The site on large ribosomal subunit protein eL20 from Candidatus Nanopusillus sp. poses a problem of mixed chemistry. Hydrophobic side chains from a helix and the chain's end lie among charged and polar groups, so a binder must cover a greasy patch while compensating the groups it deprives of water. The binder here is a nanobody of 123 residues. No experiment stands behind these structures or binding outcomes; all are predictions.

Target sequence: MDKKVFRIKGVIVKRKLLRPKIKKEGLPTYRRVVITFERELVAVNEKDALEKIYSLYGGIHRVKRFQIKIKEIKEVPIEEVKDLQLKKFLLAIQNGEI

Starting nanobody: QVQLVETGGGLVQAGGSLRLSCVASGGSFSLIMVGWFRQAPGKERDFVAGILLSYGLTYYQDSVKGRFTISRDNAKNTVYLQMNSLKPEDTAVYYCKALIRDLDDPDLEYYVWGRGTLVTVSS

Predicted starting complex, target first:
């Protein structure tokens, strides 16, 4: 099987606008927000897995690539997959059920 | 009980295209995953392509990869098989098979087969 499961951990760094500025007191104030993520997905290699992560967060969450910091990427065997729907599908294919 | 109905089969010349549909109906249910299978005369039923409906994740047998595309319309409980660049060896009865979750008894999951649709690819 040329497809593998990858577990990717990382962070998304955003800026959050704080309360509106008071008149004449200056510019808007921003706070740095760090959101952690852990995803399991199917890919043929690490490069493919990373592109899928960038596309996922770029499409749905409108996150730019520079905001995504990858901390770990690891191939995992089917037995170690945490995502139950994904695991069930992969096992069904492996067992000839689908 | 949920029933699966395949449509879109027929006669097509080599190099042509067909789109098969698998429509699930009958009661209160979720489609969890769907596979397409095919059975040529005198042969066993073979896996063609599968899809996990929640994520849209697909898997293809090597012999059809690049030519066939499985897709879904979750709102219609329908899965499609777009078959391009058809060859005479693709001639078979095509079946869909689904894993169903019963929404009235969510611990109950079961497989259902469709009745099949004939695809004939002529030279």
């Amino acid at each position: 099987m040329d497809k593998k499961v990858f577990r990717i951990k990382g962070v998304i760094v955003k800026r959050k606008l704080l309360r509106p500025k008071i008149k004449k007191e200056g510019l808007p104030t921003y706070r740095r927000v760090v959101i952690t993520f852990e995803r399991e997905l199917v890919a043929v290699n690490e490069k493919d897995a990373l592109e899928k992560i960038y596309s996922l967060y770029g499409g749905i969450h409108r996150v730019k690539r520079f905001q995504i910091k990858i901390k770990e990427i690891k191939e995992v065997p089917i037995e170690e997959v945490k995502d139950l729907q994904l695991k069930k599908f992969l096992l069904a294919i492996q067992n000839g059920e689908i | 009980q949920v029933q699966l109905v395949e449509t879109g089969g027929g006669l097509v010349q080599a190099g042509g295209s067909l789109r098969l549909s698998c429509v699930a109906s009958g009661g209160s249910f979720s489609l969890i995953m769907v596979g397409w299978f095919r059975q040529a005369p005198g042969k066993e039923r073979d896996f063609v392509a599968g899809i996990l409906l929640s994520y849209g994740l697909t898997y293809y047998q090597d012999s059809v990869k690049g030519r066939f595309t499985i897709s879904r319309d979750n709102a219609k409980n329908t899965v499609y098989l777009q078959m391009n660049s058809l060859k005479p060896e693709d001639t078979a009865v095509y079946y869909c098979k689904a894993l169903i979750r019963d929404l009235d008894d969510p611990d109950l999951e079961y497989y259902v087969w469709g009745r099949g649709t004939l695809v004939t690819v002529s030279s």

Numbering runs sequentially along each chain, without an antibody scheme. Initially, binder Met33, Leu52 and Leu57 surround target Phe89, framework residues Phe37 and Phe47 meet target Ile98, and binder Glu109 forms a salt bridge with target Lys88. Each round applies three swaps to the parent, the best design so far.

## Round 1

Carrying M33A, I51V and Y59V, the complex is predicted to be far less stable than the parent. In the parent, Met33 of CDR1 lies against target Lys88, Phe89 and Ile98; in CDR2, Ile51 grazes Phe89 and Tyr59 covers target Ile93. Every swap shrinks a side chain, plausibly reducing buried surface, but no reliable bound structure emerges.

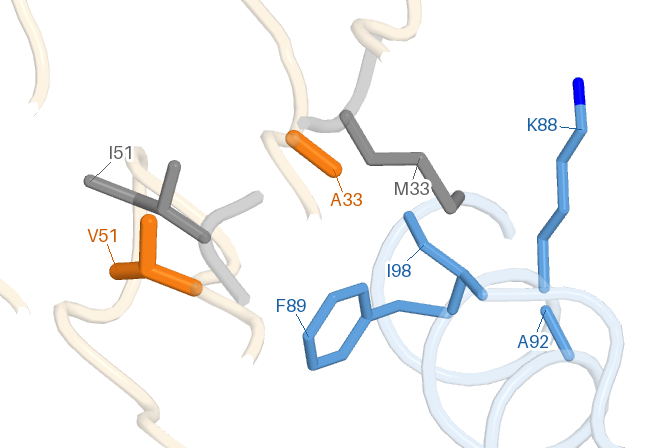
M33A and I51V near target Lys88, Phe89 and Ile98, with old side chains gray, new ones orange and target residues blue. Only one of the repeated predictions is pictured each time, with dashes for its possible hydrogen bonds; only those that persist from model to model count as bonds in the text.

## Round 2

The predicted effect of L52R, S54D and Y111H on binding is negative. The parent's Leu52 rests on target Gln85 and Phe89, while Ser54 (CDR2) and Tyr111 (CDR3) hydrogen-bond to target Gln85 and Glu97, respectively. New charges may be costly to bury here, although the variant's placement is uncertain.

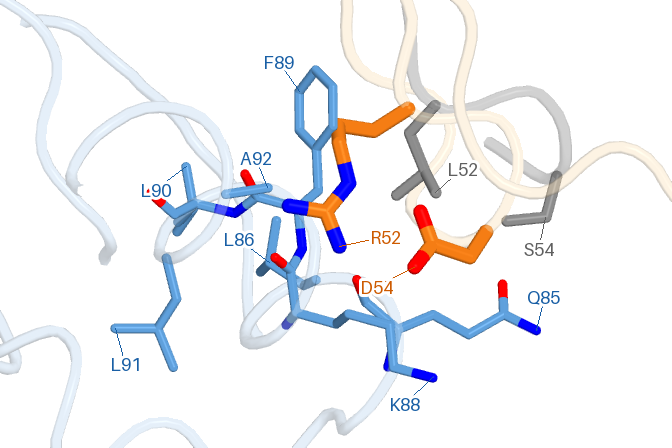
L52R and S54D, superimposed on the parent's pose, near target Gln85 and Phe89.

## Round 3

The computed reading of G35T, L57H and Y59F is probably a large loss in affinity. Before the swaps, binder Gly35 (CDR1) skims target Ile98, Leu57 (CDR2) contacts target Val42 and Phe89, and Tyr59 meets target Ile93. A polar histidine may suit that greasy surface poorly, but without a dependable pose, added bulk at 35 and the missing hydroxyl at 59 remain suspects too.

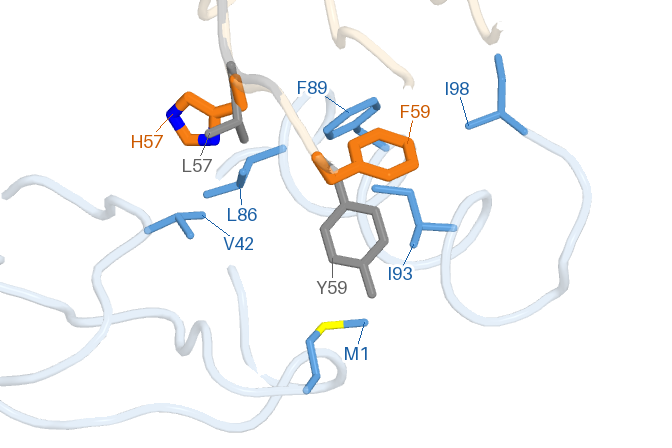
L57H and Y59F, overlaid on the parent's pose, with target Val42, Phe89 and Ile93.

## Round 4

With L52V, L57W and K97S, the modelled complex appears much less stable than the parent. Both CDR2 leucines originally touch target Phe89, and binder Lys97 in CDR3 hydrogen-bonds to the backbone of target Glu97. Valine and serine may fall short of these partners while tryptophan crowds its neighbours, though the new contacts cannot be established.

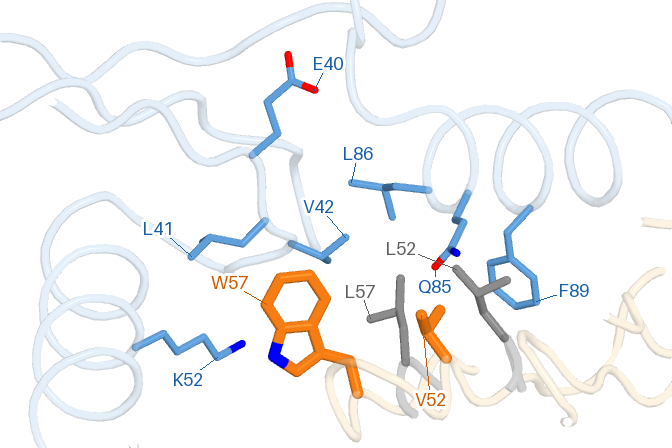
L57W and L52V beside target Val42, Leu86 and Phe89.

## Round 5

The effect of G35R, L52Y and Y59L on predicted binding is strongly negative. These binder positions face target Ile98, Phe89 and Ile93, respectively, in the parent. Enlarging the first two and removing the ring from the third could spoil the fit of the surfaces; no trustworthy pose is available to check this.

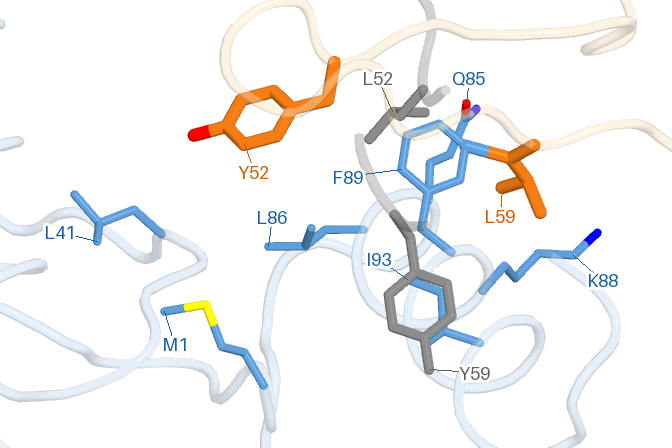
L52Y and Y59L with target Gln85, Phe89 and Ile93.

## Round 6

For I51V, S54N and Y55V, the prediction is a probable loss in affinity. In the parent's CDR2, Ile51 brushes target Phe89, Ser54 bonds to target Gln85, and Tyr55 both leans on and hydrogen-bonds to target Asp83. A valine side chain cannot make that last bond, which may contribute, but the variant's binding geometry is unresolved.

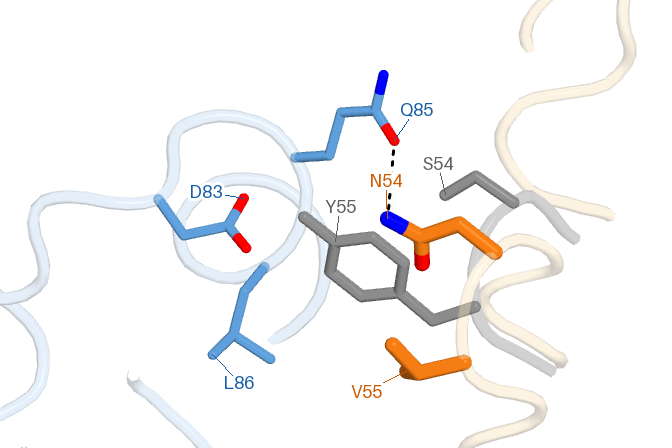
Y55V and S54N near target Asp83, Gln85 and Leu86.

## Round 7

Carrying L52V, S54N and Y59R, the complex is computed to be far less stable than the parent. The swaps alter CDR2 residues that meet target Gln85, Phe89 and Ile93. A shorter side chain at 52 and a charge beside Ile93 could both weaken hydrophobic packing, although the nanobody cannot be placed with confidence. The starting design remains the parent.

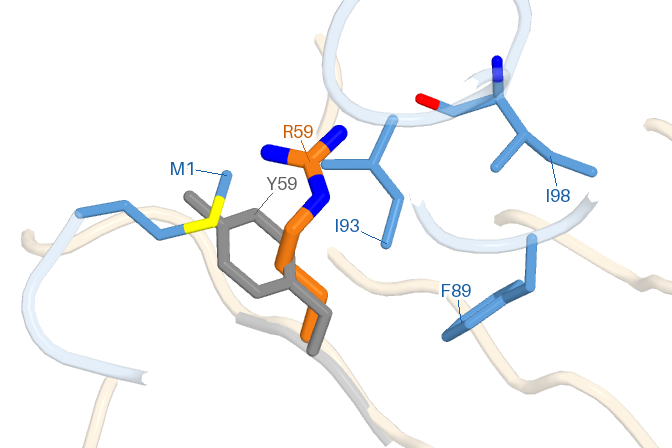
Y59R, superimposed on the parent's pose, near target Phe89, Ile93 and Ile98.

## Round 8

The predicted effect of S30G, V34A and G50T on binding is positive. In CDR1, position 30 still lacks a lasting target contact and position 34 still only grazes target Ile98. In CDR2, however, Gly50 hardly reaches target Phe89, whereas Thr50 nestles against Phe89, Ile93 and Ile98. Binder Tyr59 also gains packing against target Phe89 and Leu90, as does binder Lys97 against target Ile98.

The small, branched threonine probably fills space that glycine leaves empty, though its contribution is not isolated. All three swaps are carried forward.

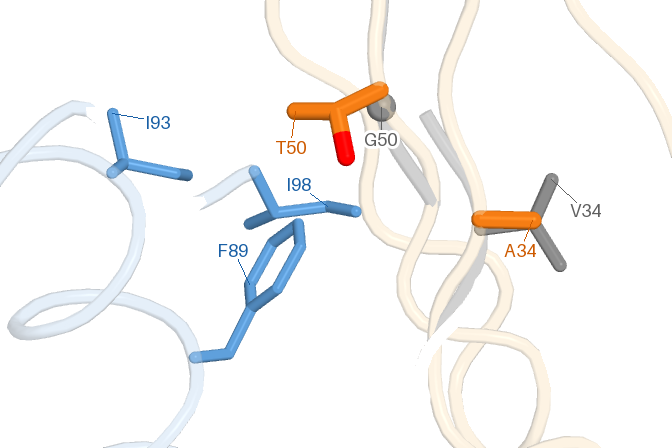
G50T and V34A with target Phe89, Ile93 and Ile98.

## Round 9

The modelled verdict on S54N, L57F and R101D is probably a loss in affinity. Binder Asn54 loses serine's hydrogen bond to target Gln85. Phe57 keeps target Val42 but trades Phe89 for Leu41 and Leu86, while binder Leu52 gains contact with Gln85. In CDR3, replacing Arg101 removes a like charge near target Lys88, yet Asp101 finds no steady partner. The lost contacts may outweigh that relief.

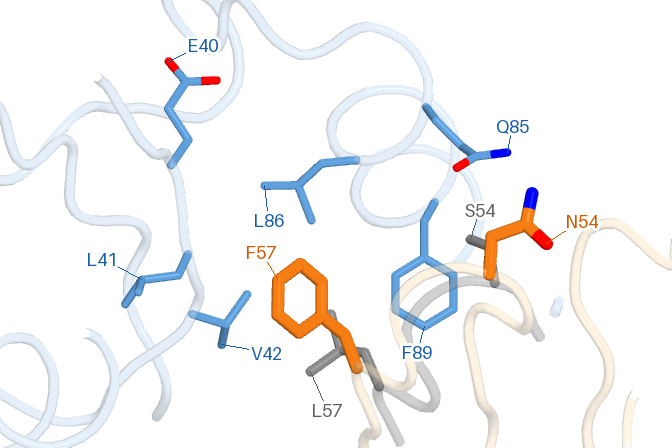
L57F and S54N among target Leu41, Val42, Gln85, Leu86 and Phe89.

## Round 10

With L52V, S54A and Y59L, the predicted complex appears much less stable than the parent. The parent's Tyr59 spans target Met1, Lys3, Phe89, Leu90 and Ile93, and its Leu52 adjoins Phe89. Smaller replacements would plausibly cover less, and alanine lacks the hydroxyl that bonds to target Gln85. No reliable pose shows which matters most.

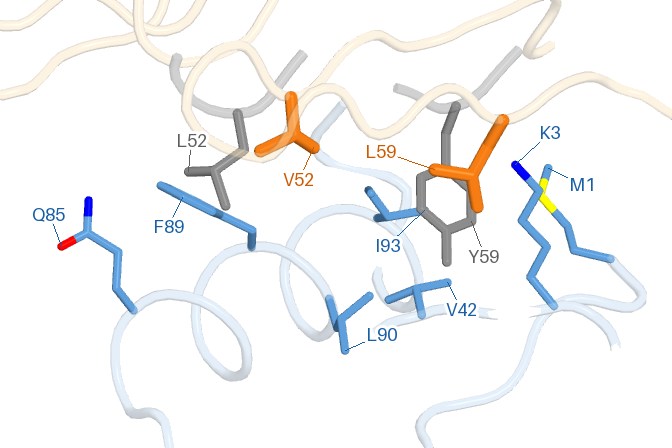
Y59L and L52V near target Lys3, Phe89, Leu90 and Ile93.

## Round 11

The computed effect of L31I, Y55R and D107S on binding is positive. Where binder Tyr55 hydrogen-bonds to target Asp83, Arg55 forms a salt bridge with it, bonds to the backbone of target Glu40 and lies along target Leu86. Binder Leu52 also gains Leu86, while Tyr59 and Tyr111 give up packing on target Met1 and Ile98, respectively.

Arginine seems suited to this spot, with a charged tip for the acid and a hydrocarbon stem for the leucine. It is the likeliest contributor, since positions 31 (CDR1) and 107 (CDR3) make no persistent target contact before or after. All three swaps enter the parent.

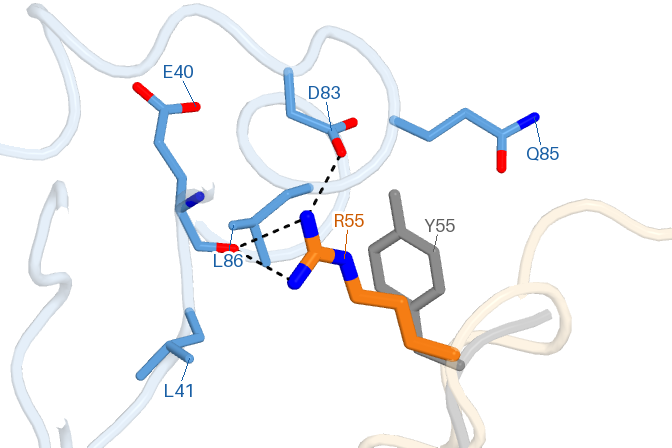
Y55R with target Glu40, Asp83 and Leu86.

## Round 12

For A34V, T50G and R55Y, the prediction is probably a large loss in affinity. All three restore starting residues. Binder position 34 skims target Ile98 either way, but Gly50 surrenders threonine's packing, and Tyr55 holds target Asp83 without the salt bridge or the Glu40 and Leu86 contacts. Binder Tyr59 loses target Leu90 and Tyr111 its bond to target Glu97. A new contact between binder Leu99 and target Lys88 apparently cannot compensate.

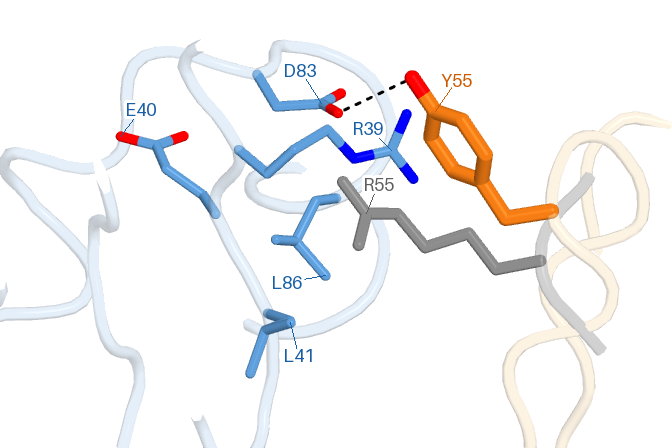
R55Y beside target Glu40, Asp83 and Leu86.

## Round 13

Carrying A34V, T50G and Y110E, the modelled complex appears less stable than the parent. Binder Gly50 again merely brushes target Phe89, Val34 has no steady contact, and position 110 in CDR3 has none in either form. Elsewhere, binder contacts with target Lys3 and Glu97 are lost, while packing on target Gln85 and Lys88 appears and binder Arg101 no longer lies near Lys88.

The loss is milder than in round 12, which fits a benefit from keeping Arg55, although Y110E confounds the comparison.

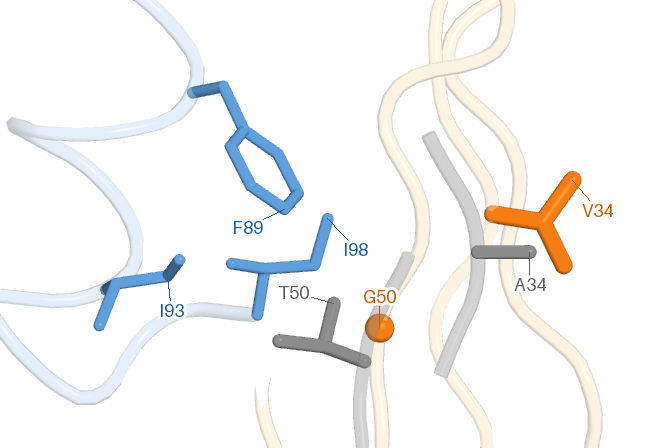
T50G and A34V with target Phe89, Ile93 and Ile98.

## Round 14

The predicted effect of L57P, T58M and Y59L on binding is negative. In CDR2, Pro57 abandons target Val42 and Phe89. Met58 reaches Phe89, but Thr58's backbone hydrogen bond to target Lys3 is gone, and Leu59 exchanges target Leu90 for Met1. Binder Phe47, Thr50 and Ser54 also lose interactions with target Ile98, Ile93 and Gln85, respectively. Such scattered losses suggest a shifted interface, perhaps because proline constrains the backbone.

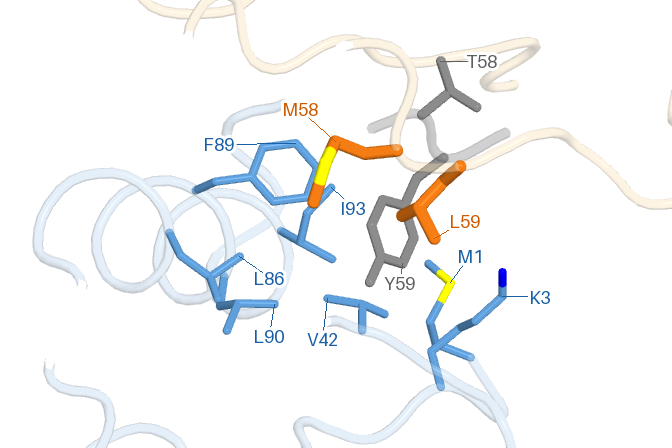
Y59L and T58M near target Met1, Lys3, Phe89 and Leu90.

## Round 15

The computed reading of A34P, L52R and L57I is probably a steep loss in affinity. The parent's Ala34 grazes target Ile98, Leu52 sits on target Leu86 and Phe89, and Leu57 bridges target Val42 and Phe89. Arginine would bring charge to a hydrophobic surface, as in round 2, and proline may distort CDR1. Both ideas are tentative without a credible pose.

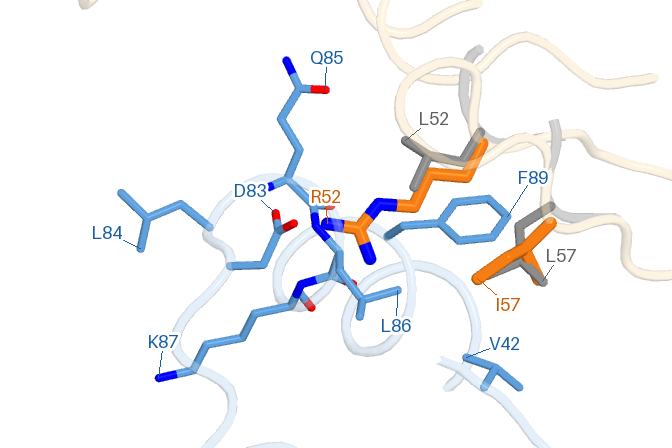
L52R and L57I, overlaid on the parent's pose, with target Val42, Leu86 and Phe89.

## Round 16

With A34V, T50F and R55Y, the complex is expected to be far less stable than the parent. Binder Ala34 has little contact to lose, but tyrosine cannot reproduce Arg55's salt bridge to target Asp83. Phenylalanine may also be too large for Thr50's niche among target Phe89, Ile93 and Ile98, though the variant's arrangement is uncertain.

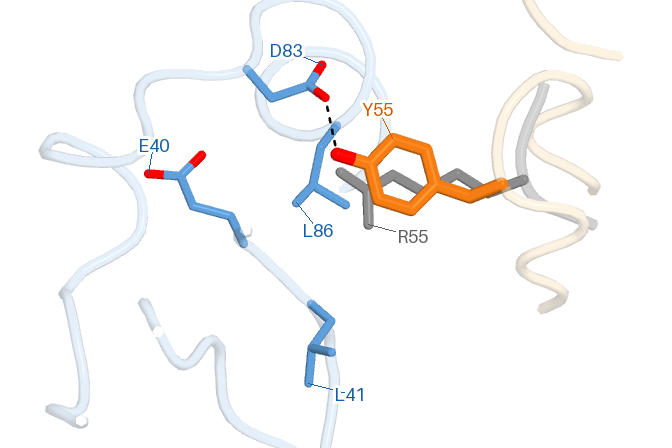
R55Y near target Glu40, Leu41, Asp83 and Leu86.

## Round 17

The effect of I32T, G35R and I51T on predicted binding is strongly negative. Binder positions 32 (CDR1) and 51 (CDR2) keep their marginal contacts with target Gln85 and Phe89. Where Gly35 skims target Ile98, Arg35 gains a salt bridge to target Glu97 and a hydrogen bond to its backbone. Yet binder Met33, Phe47 and Thr50 all lose their packing on Ile98. The polar gains seem to cost more valuable hydrophobic contact, although the two new threonines may also disturb the nanobody itself.

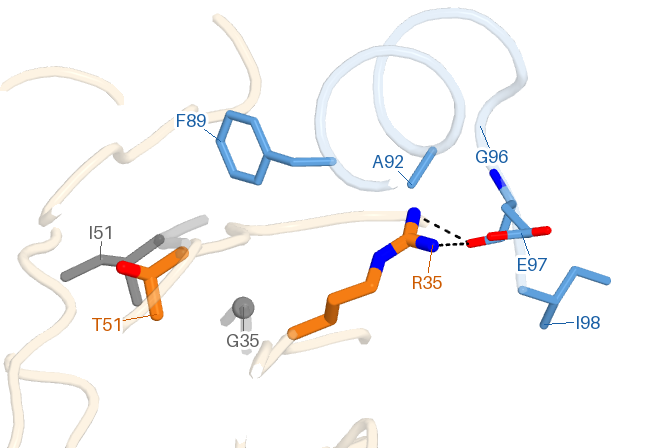
G35R and I51T with target Phe89, Glu97 and Ile98.

## The resulting design

The best design comes from round 11 and carries S30G, L31I, V34A, G50T, Y55R and D107S. It is predicted to bind far better than the start, with moderate confidence in the modelled interface.

Final nanobody: QVQLVETGGGLVQAGGSLRLSCVASGGSFGIIMAGWFRQAPGKERDFVATILLSRGLTYYQDSVKGRFTISRDNAKNTVYLQMNSLKPEDTAVYYCKALIRDLDDPSLEYYVWGRGTLVTVSS

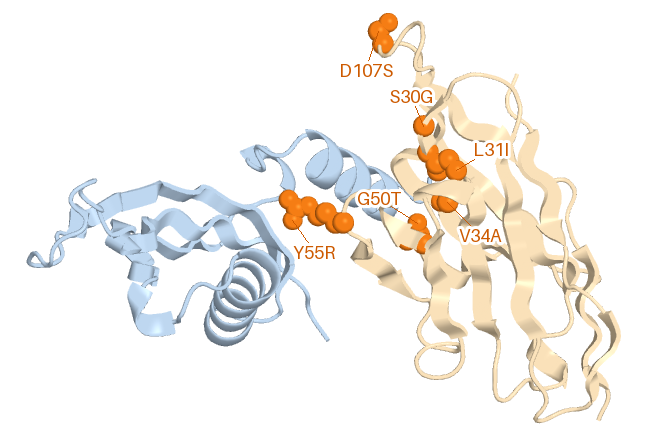
The whole final complex, with the target pale blue, the binder pale orange and side chains that differ from the start as orange spheres.

Because swaps always come in groups, preferences at single positions are inferences. The predictions favor close hydrophobic cover over target Phe89, Ile93 and Ile98. The binder supplies it with a flexible Met33, aromatic Phe37, Phe47 and Tyr59, leucines at 52 and 57, and a compact threonine at 50.

Around that patch, they favor matched polar partners on the binder: a long, positive Arg55 for target Asp83 and the Glu40 backbone, a small hydroxyl at 54 for Gln85, the backbone of Thr58 for Lys3, Glu109 for Lys88, and Lys97 and Tyr111 for Glu97.

They disfavor combinations that enlarge binder Gly35, empty or overfill position 50, replace Leu52, Ser54, Leu57 or Tyr59, or put proline at 34 or 57. On this target, the predictions favor a new salt bridge when the hydrophobic patch stays covered.